A nanobody against a bacterial UspA domain

The site on this bacterial UspA domain-containing protein posed a problem of mixed chemistry. Its helices and loops placed oily side chains beside charged ones, and a binder had to cover the first kind without stranding the second away from water. The structures and binding effects that follow came from a model, and none was measured in an experiment.

The target sequence was: MALSKILVAYDGSQAGASALDLAADIAGTNPNVKVDVVNVVAIPMLTDEQLISFASVLELMERDAKELLGKAVDHLDEIGLENEVETFMLNGTDPAIEISKLADQDSYDMVVIGSRGLGGIKGYLGSVGHKLLSICSKPVLVAK

The starting nanobody was: EVQLVESGGGLVQAGGSLRLSCVASGIDLSSDTLAWYRQPPGNERDWVATIYKENGFYADSVKGRFTVSRDNAKNTLYLQMNSLEPEDTATYYCWDVDDYIWGQGTLVTVSS

In silico complex, binder last:
Amino acid sequence: MALSKILVAYDGSQAGASALDLAADIAGTNPNVKVDVVNVVAIPMLTDEQLISFASVLELMERDAKELLGKAVDHLDEIGLENEVETFMLNGTDPAIEISKLADQDSYDMVVIGSRGLGGIKGYLGSVGHKLLSICSKPVLVAK
Amino acid sequence: EVQLVESGGGLVQAGGSLRLSCVASGIDLSSDTLAWYRQPPGNERDWVATIYKENGFYADSVKGRFTVSRDNAKNTLYLQMNSLEPEDTATYYCWDVDDYIWGQGTLVTVSS
Repeated sequence: MALSKILVAYDGSQAGASALDLAADIAGTNPNVKVDVVNVVAIPMLTDEQLISFASVLELMERDAKELLGKAVDHLDEIGLENEVETFMLNGTDPAIEISKLADQDSYDMVVIGSRGLGGIKGYLGSVGHKLLSICSKPVLVAK
Repeated sequence: EVQLVESGGGLVQAGGSLRLSCVASGIDLSSDTLAWYRQPPGNERDWVATIYKENGFYADSVKGRFTVSRDNAKNTLYLQMNSLEPEDTATYYCWDVDDYIWGQGTLVTVSS
């Protein structure tokens, strides 16, 4: 069974950067492995009326997410990845659900995520990561 | 463990002010989108305010009276509530939008 596509959930953190590094290592020297990057713009649960008022925040957040994804591509270039890379900017109220849906819809072989937590709490997995492990049908790898 | 803990609620007379705090432990709030919600007695939780970076956004019912802010050095989200009205009576919750984490809530009662 050969890997063809890896999805990295990137949030701009150091742990997220470790997820990019791990995905590149897994792809190794196989040029046929696509390494794609997703950022989910998390939005609060809002009524339709409130969402209209929120539109300017969402626009700002999406602009920032595009910049963040650009930095992820730059990071992959800096570490020497020559494989195909595509970026996805999603939005939703539940990031784990959005990541899981993308992984299923586009037939990824695995999802790579970073861990979360304050400094001295090593190996702590955040709530998005825990939920993703629970609901995602694809293998989930946690970079440390 | 990751926790959000609200404080600063209490009883205040109409026209008064309160400042709510939400302190995080186990997670760094500095890059996260954060929100305040409130749940009036017998009603659903309702959005109050959101902060993204330095930008605050507010429900129409609280615009001009409430201000959301954060202190990244203290890992704390704030809600300054001025010109309080009895309709502001509710349990106030902080919410980390990015990490899908709610606080436990702090009760605000505004008497006429």

Each variant was made from, and compared with, the best design at that point, called the parent sequence.

N55->D in the binder's CDR2 came first, and it did not move predicted binding. Both asparagine and aspartate only grazed target L60, so the new charge apparently had little to act on. The parent sequence stayed as it was.

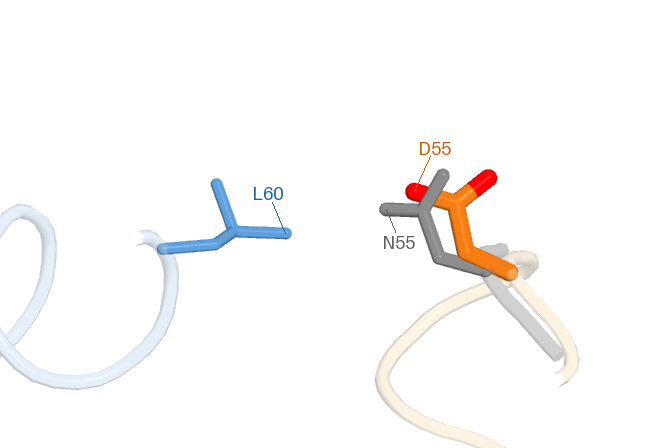
Binder N55->D beside target L60, with the old side chain gray, the new one orange and target residues blue. Each close-up shows one of several predicted models, with close polar atoms joined by dashes; the text goes by what most predictions agree on, which may be fewer bonds.

Y52->K and D99->Q were tried together, and binding dropped sharply, per the model. Binder Y52 had lain against target V57, L60, M61 and D64, hydrogen bonding to the last, while binder D99 had formed a salt bridge with target R116. The discarded variant could not be placed reliably, and neither substitution could be blamed alone.

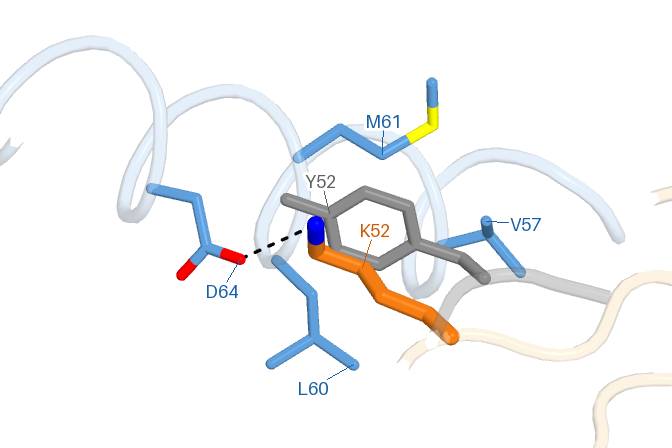
Binder Y52->K with target V57, L60, M61 and D64.

With T50->V and I101->Y, predicted affinity stayed near that of the parent sequence. The binder's new valine met target F54 as threonine had, and its new tyrosine made fuller contact with target S127. Binder V97, however, lost target P44, perhaps cancelling any gain. Neither substitution was kept.

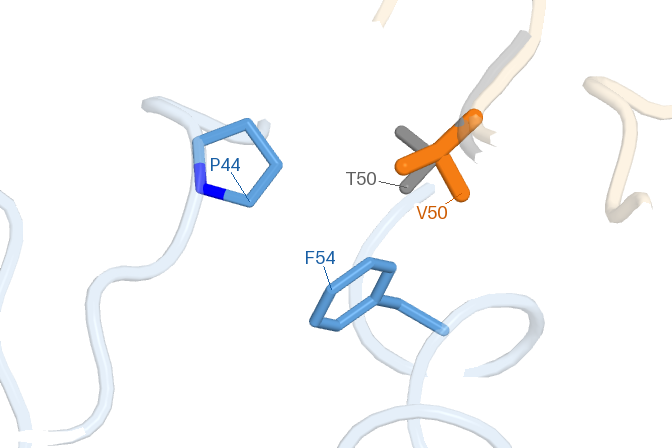
Binder T50->V with target P44 and F54.

Y52->H was worth a look, because it impaired predicted binding. Histidine preserved the hydrogen bond to target D64 and the contact with M61, but gave up V57 and L60. That suggested the larger ring mattered for covering the helix's hydrophobic face, and tyrosine stayed.

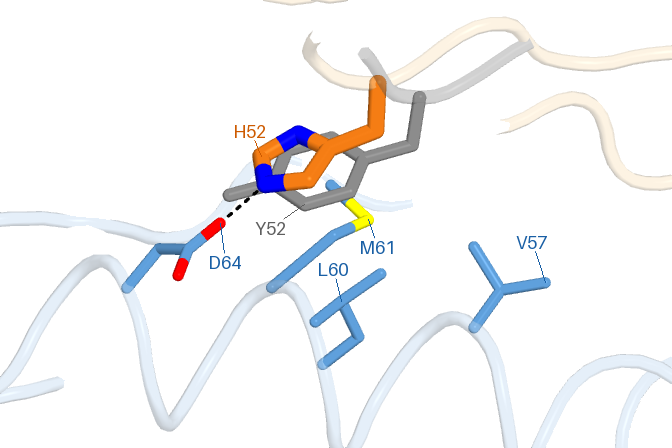
Binder Y52->H with target V57, L60, M61 and D64.

When Y52->E and V97->L were tried, modelled binding fell steeply. No trustworthy bound arrangement emerged, and the pair was dropped. Glutamate may have been repelled by target D64, or leucine may have fitted poorly where binder V97, in CDR3, had nestled against target A42, I43 and P44.

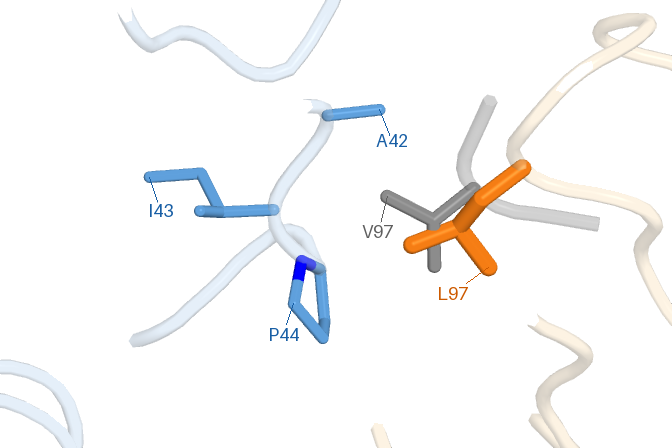
Binder V97->L with target A42, I43 and P44.

After D28->N and Y100->R, computed affinity was essentially unchanged. Binder R100 added a salt bridge to target D94 and a hydrogen bond to the backbone of target T93, but sat near the like charge of target K131. Binder N28 had no stable partner, and binder V2 lost target Y124. Gains and costs seemed to balance, and the parent sequence stood.

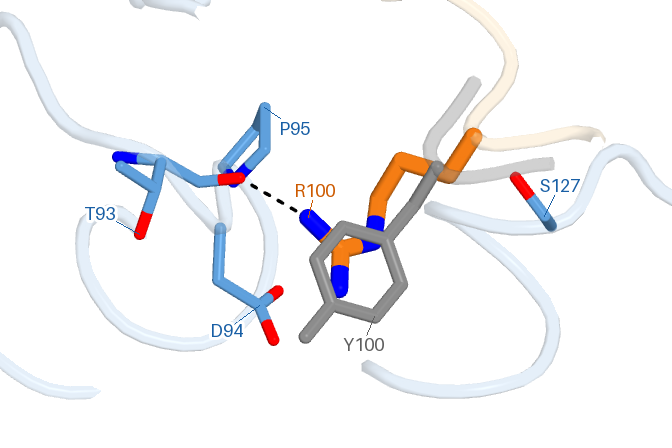
Binder Y100->R with target T93, D94, P95 and S127.

The pairing of Y52->V with V97->F greatly impaired predicted binding. It shrank the binder side chain facing the target helix and enlarged the one facing target A42 through P44. A gap at one site or crowding at the other was plausible, but the model gave no dependable structure to check, and the variant was set aside.

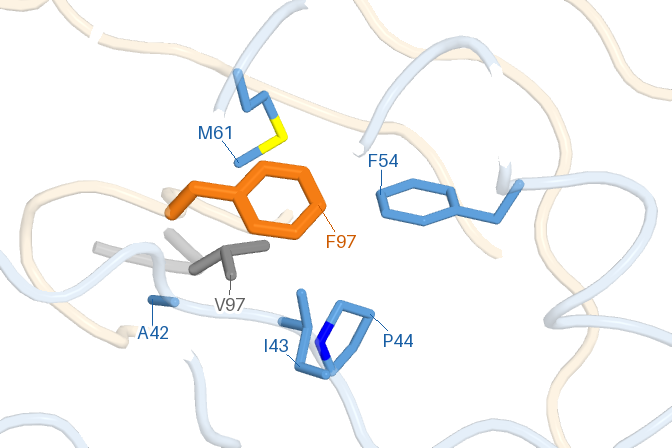
Binder V97->F with target A42, I43, P44, F54 and M61.

S31->R and N55->V were tried next, and binding rose, per the model. In CDR1, binder R31 reached target S13, whereas serine had made no lasting contact. Binder V55 had no steady partner. Elsewhere, binder W95 settled against target M45, and binder D99 gained a hydrogen bond to target Y124. The benefit may therefore have been partly indirect, and both substitutions entered the parent sequence.

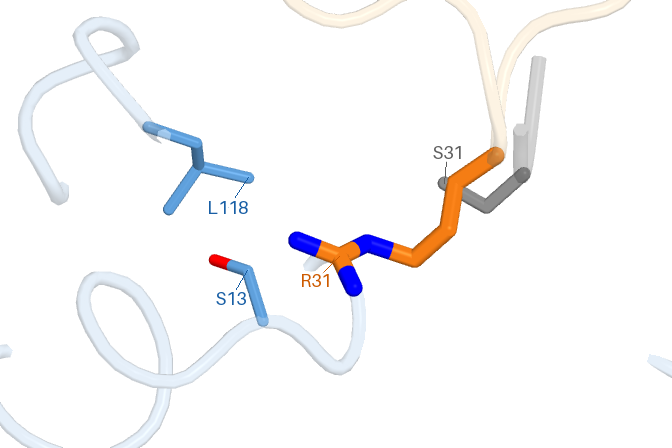
Binder S31->R with target S13 and L118.

With W95->Y in CDR3, predicted affinity improved over the new parent sequence. Tyrosine still rested on target M45, and the differences lay elsewhere. Binder D99 gained packing against target S127 and a hydrogen bond to the backbone of target V128, and binder Y100 gained a hydrogen bond to target D94, although binder R31 lost target S13. The smaller ring probably let the loop seat more closely, and it was carried forward.

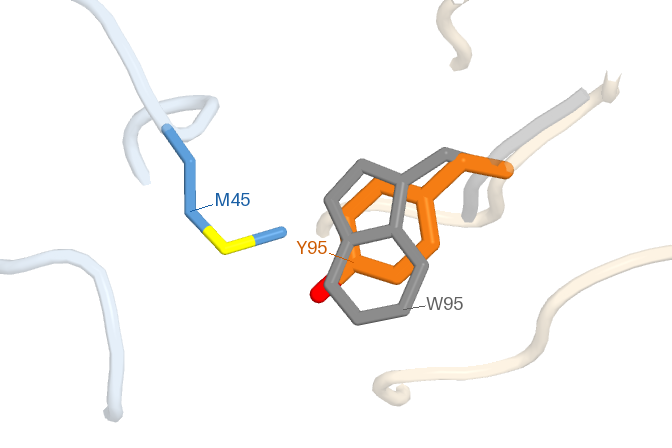
Binder W95->Y with target M45.

D32->W in CDR1 deserved attention, because it weakened predicted binding. Tryptophan lay against target L118 and hydrogen bonded to its backbone, but sacrificed the salt bridge to target R116. Binder I27 and D28 also lost their hold on that arginine. New contacts with target G119 and K131 apparently did not repay those losses, so aspartate remained.

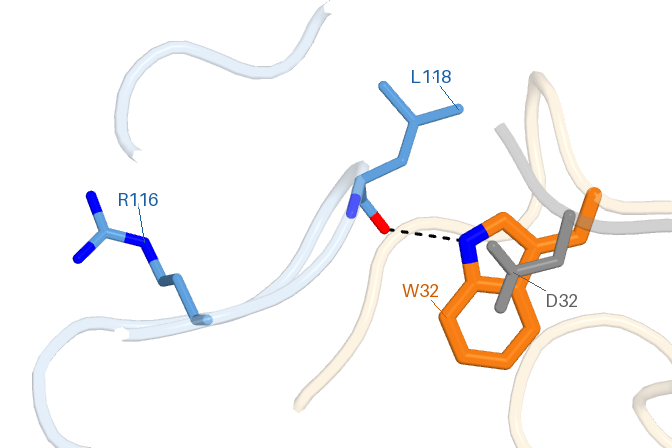
Binder D32->W with target R116 and L118.

On trying V97->K with D99->Y, the model showed a large drop in binding and could not settle on a complex. Lysine would have brought a charge to the hydrophobic patch at target A42 through P44. Tyrosine would probably have disrupted binder D99's hydrogen bonds to target Y124, S127 and V128. Either could have done the damage, and both were rejected.

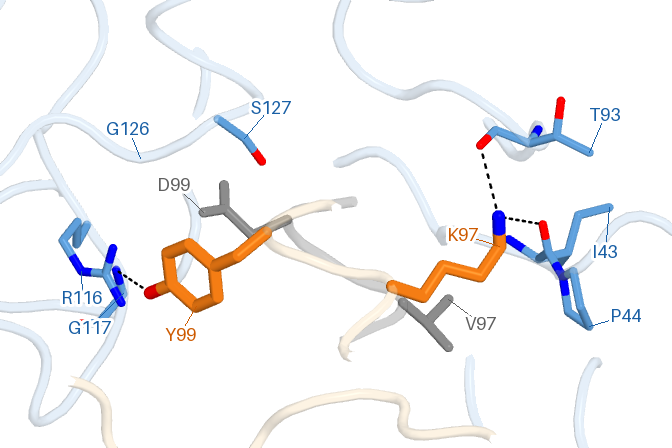
Binder D99->Y and V97->K with target I43, P44, T93, R116, G117, G126 and S127.

For F57->D with D98->T, computed affinity improved over the parent sequence. The binder's phenylalanine had simply leaned on target V57. Aspartate touched target S53, F54, S56 and V57, hydrogen bonding to the backbone of A55 through V57 and to the S56 side chain. This resembled a carboxylate capping the exposed amides at the start of a helix. Binder W47, K53 and V55 also gained packing nearby, while binder position 98 stayed marginal. The contacts pointed to F57->D, but no variant isolated it, and both substitutions were kept.

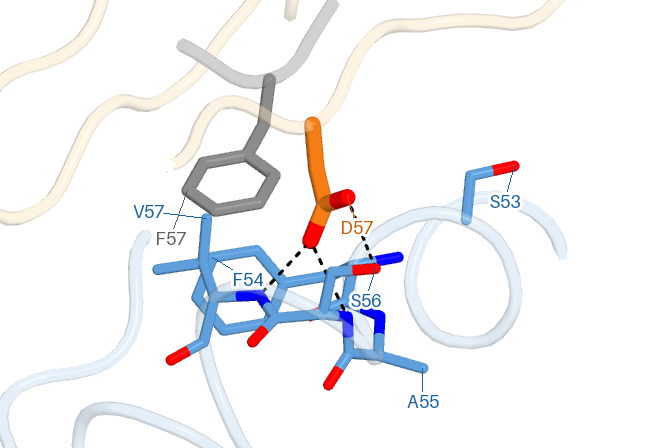
Binder F57->D with target S53, F54, A55, S56 and V57.

K53->R with D99->E merited a look, because it left predicted binding about where it was. Like lysine, binder R53 touched target L60 and paired with target D64. Binder E99 formed a salt bridge with target R116 and still bonded to target S127, but lost the hydrogen bonds to target Y124 and V128. It looked like an even trade and was not adopted.

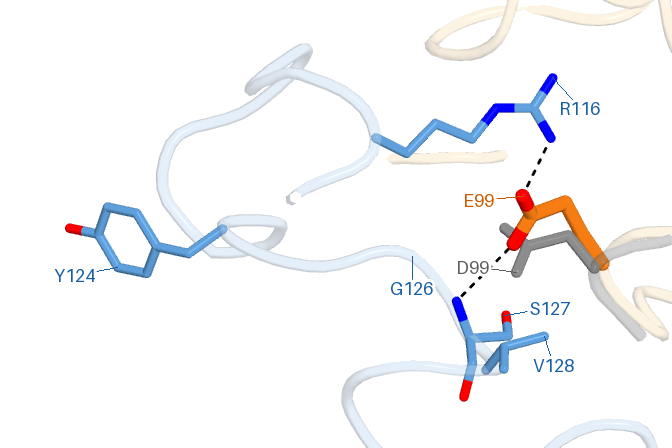
Binder D99->E with target R116, Y124, G126, S127 and V128.

I27->T and D28->N were tried, and binding held steady, per the model. These CDR1 residues loosened their grip on target R116 and L118, while binder N28 made a main-chain hydrogen bond with target G119. This edge of the interface seemed to accept either arrangement, and the parent sequence was retained.

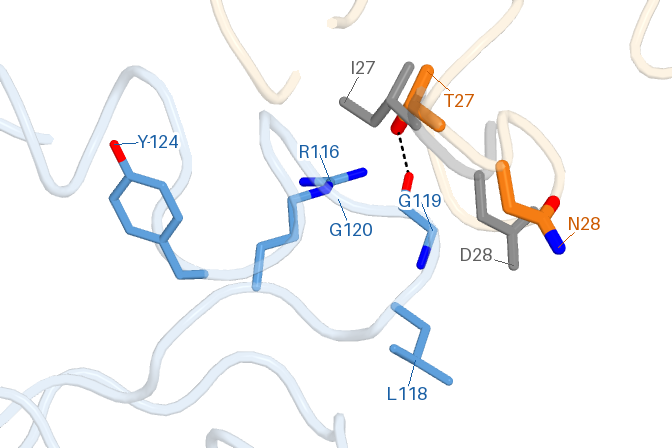
Binder I27->T and D28->N with target R116, L118, G119, G120 and Y124.

With D32->H and T98->K, expected affinity roughly matched that of the parent sequence. Binder H32 exchanged the salt bridge to target R116 for a hydrogen bond to the backbone of target L118, and binder D28 and D99 lost hydrogen bonding to target R116 and S127, respectively. Binder K98 found a salt bridge with target D11, which may have compensated. The pair was not carried forward.

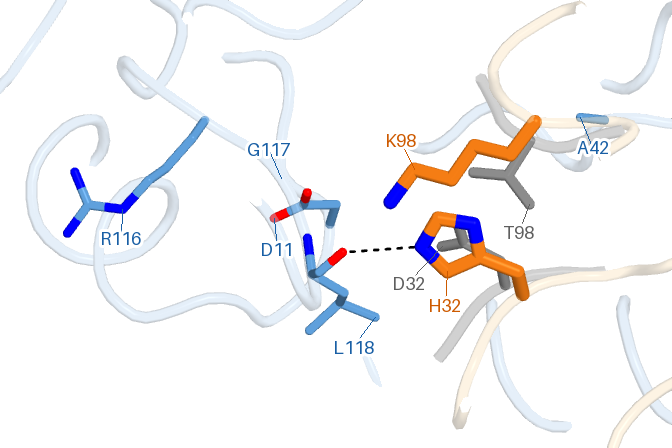
Binder T98->K and D32->H with target D11, A42, R116, G117 and L118.

Y52->K with Y100->L was instructive, because it impaired predicted binding. Binder K52 kept the packing against target L60 and M61 and formed a salt bridge with target D64, so lysine could be accommodated in this background. Binder L100 touched only target P95, giving up tyrosine's broader packing and its hydrogen bonds to target D94 and the A96 backbone. That loss seemed the likelier cause, though it was not tested alone, and the variant was discarded.

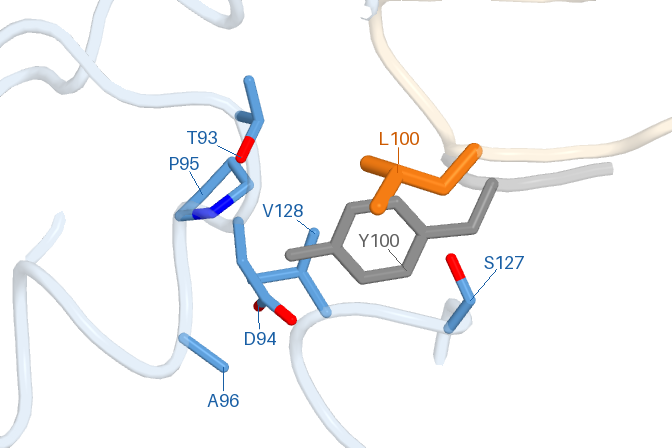
Binder Y100->L with target T93, D94, P95, A96, S127 and V128.

The best design overall carried S31->R, N55->V, F57->D, W95->Y and D98->T. Its interface was modelled with confidence, and it was predicted to bind far better than the starting nanobody.

Its sequence was: EVQLVESGGGLVQAGGSLRLSCVASGIDLSRDTLAWYRQPPGNERDWVATIYKEVGDYADSVKGRFTVSRDNAKNTLYLQMNSLEPEDTATYYCYDVTDYIWGQGTLVTVSS

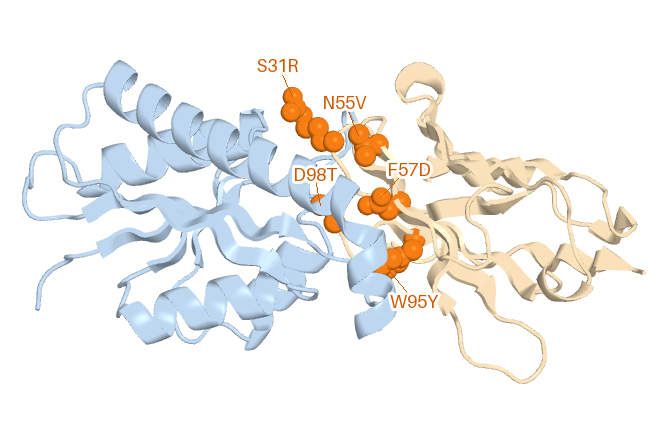
The final complex, with the target pale blue, the binder pale orange and side chains that differ from the start as orange spheres.

What, then, did this target want? Along its helical face, the predictions favored a binder with tyrosine at 52 to cover target L60 and M61, a positive side chain at 53 for target D64, and aspartate at 57 to meet the backbone. Binder framework residues Y37, D46 and W47 held the adjoining stretch. In CDR3, they favored tyrosine over tryptophan at 95, a compact valine at 97, an acid at 99 for the region around target S127, and a residue at 100 able to bond with target D94. In CDR1, they favored aspartate at 32 opposite target R116.

The predictions argued against a smaller ring at binder position 52 and against trading the salt bridge at 32 for bulk. The largest predicted losses came from paired substitutions among binder positions 52, 97 and 99, so enlarging 97 and removing the acid at 99 both looked risky. Binder positions 27, 28, 50 and 101 appeared more forgiving.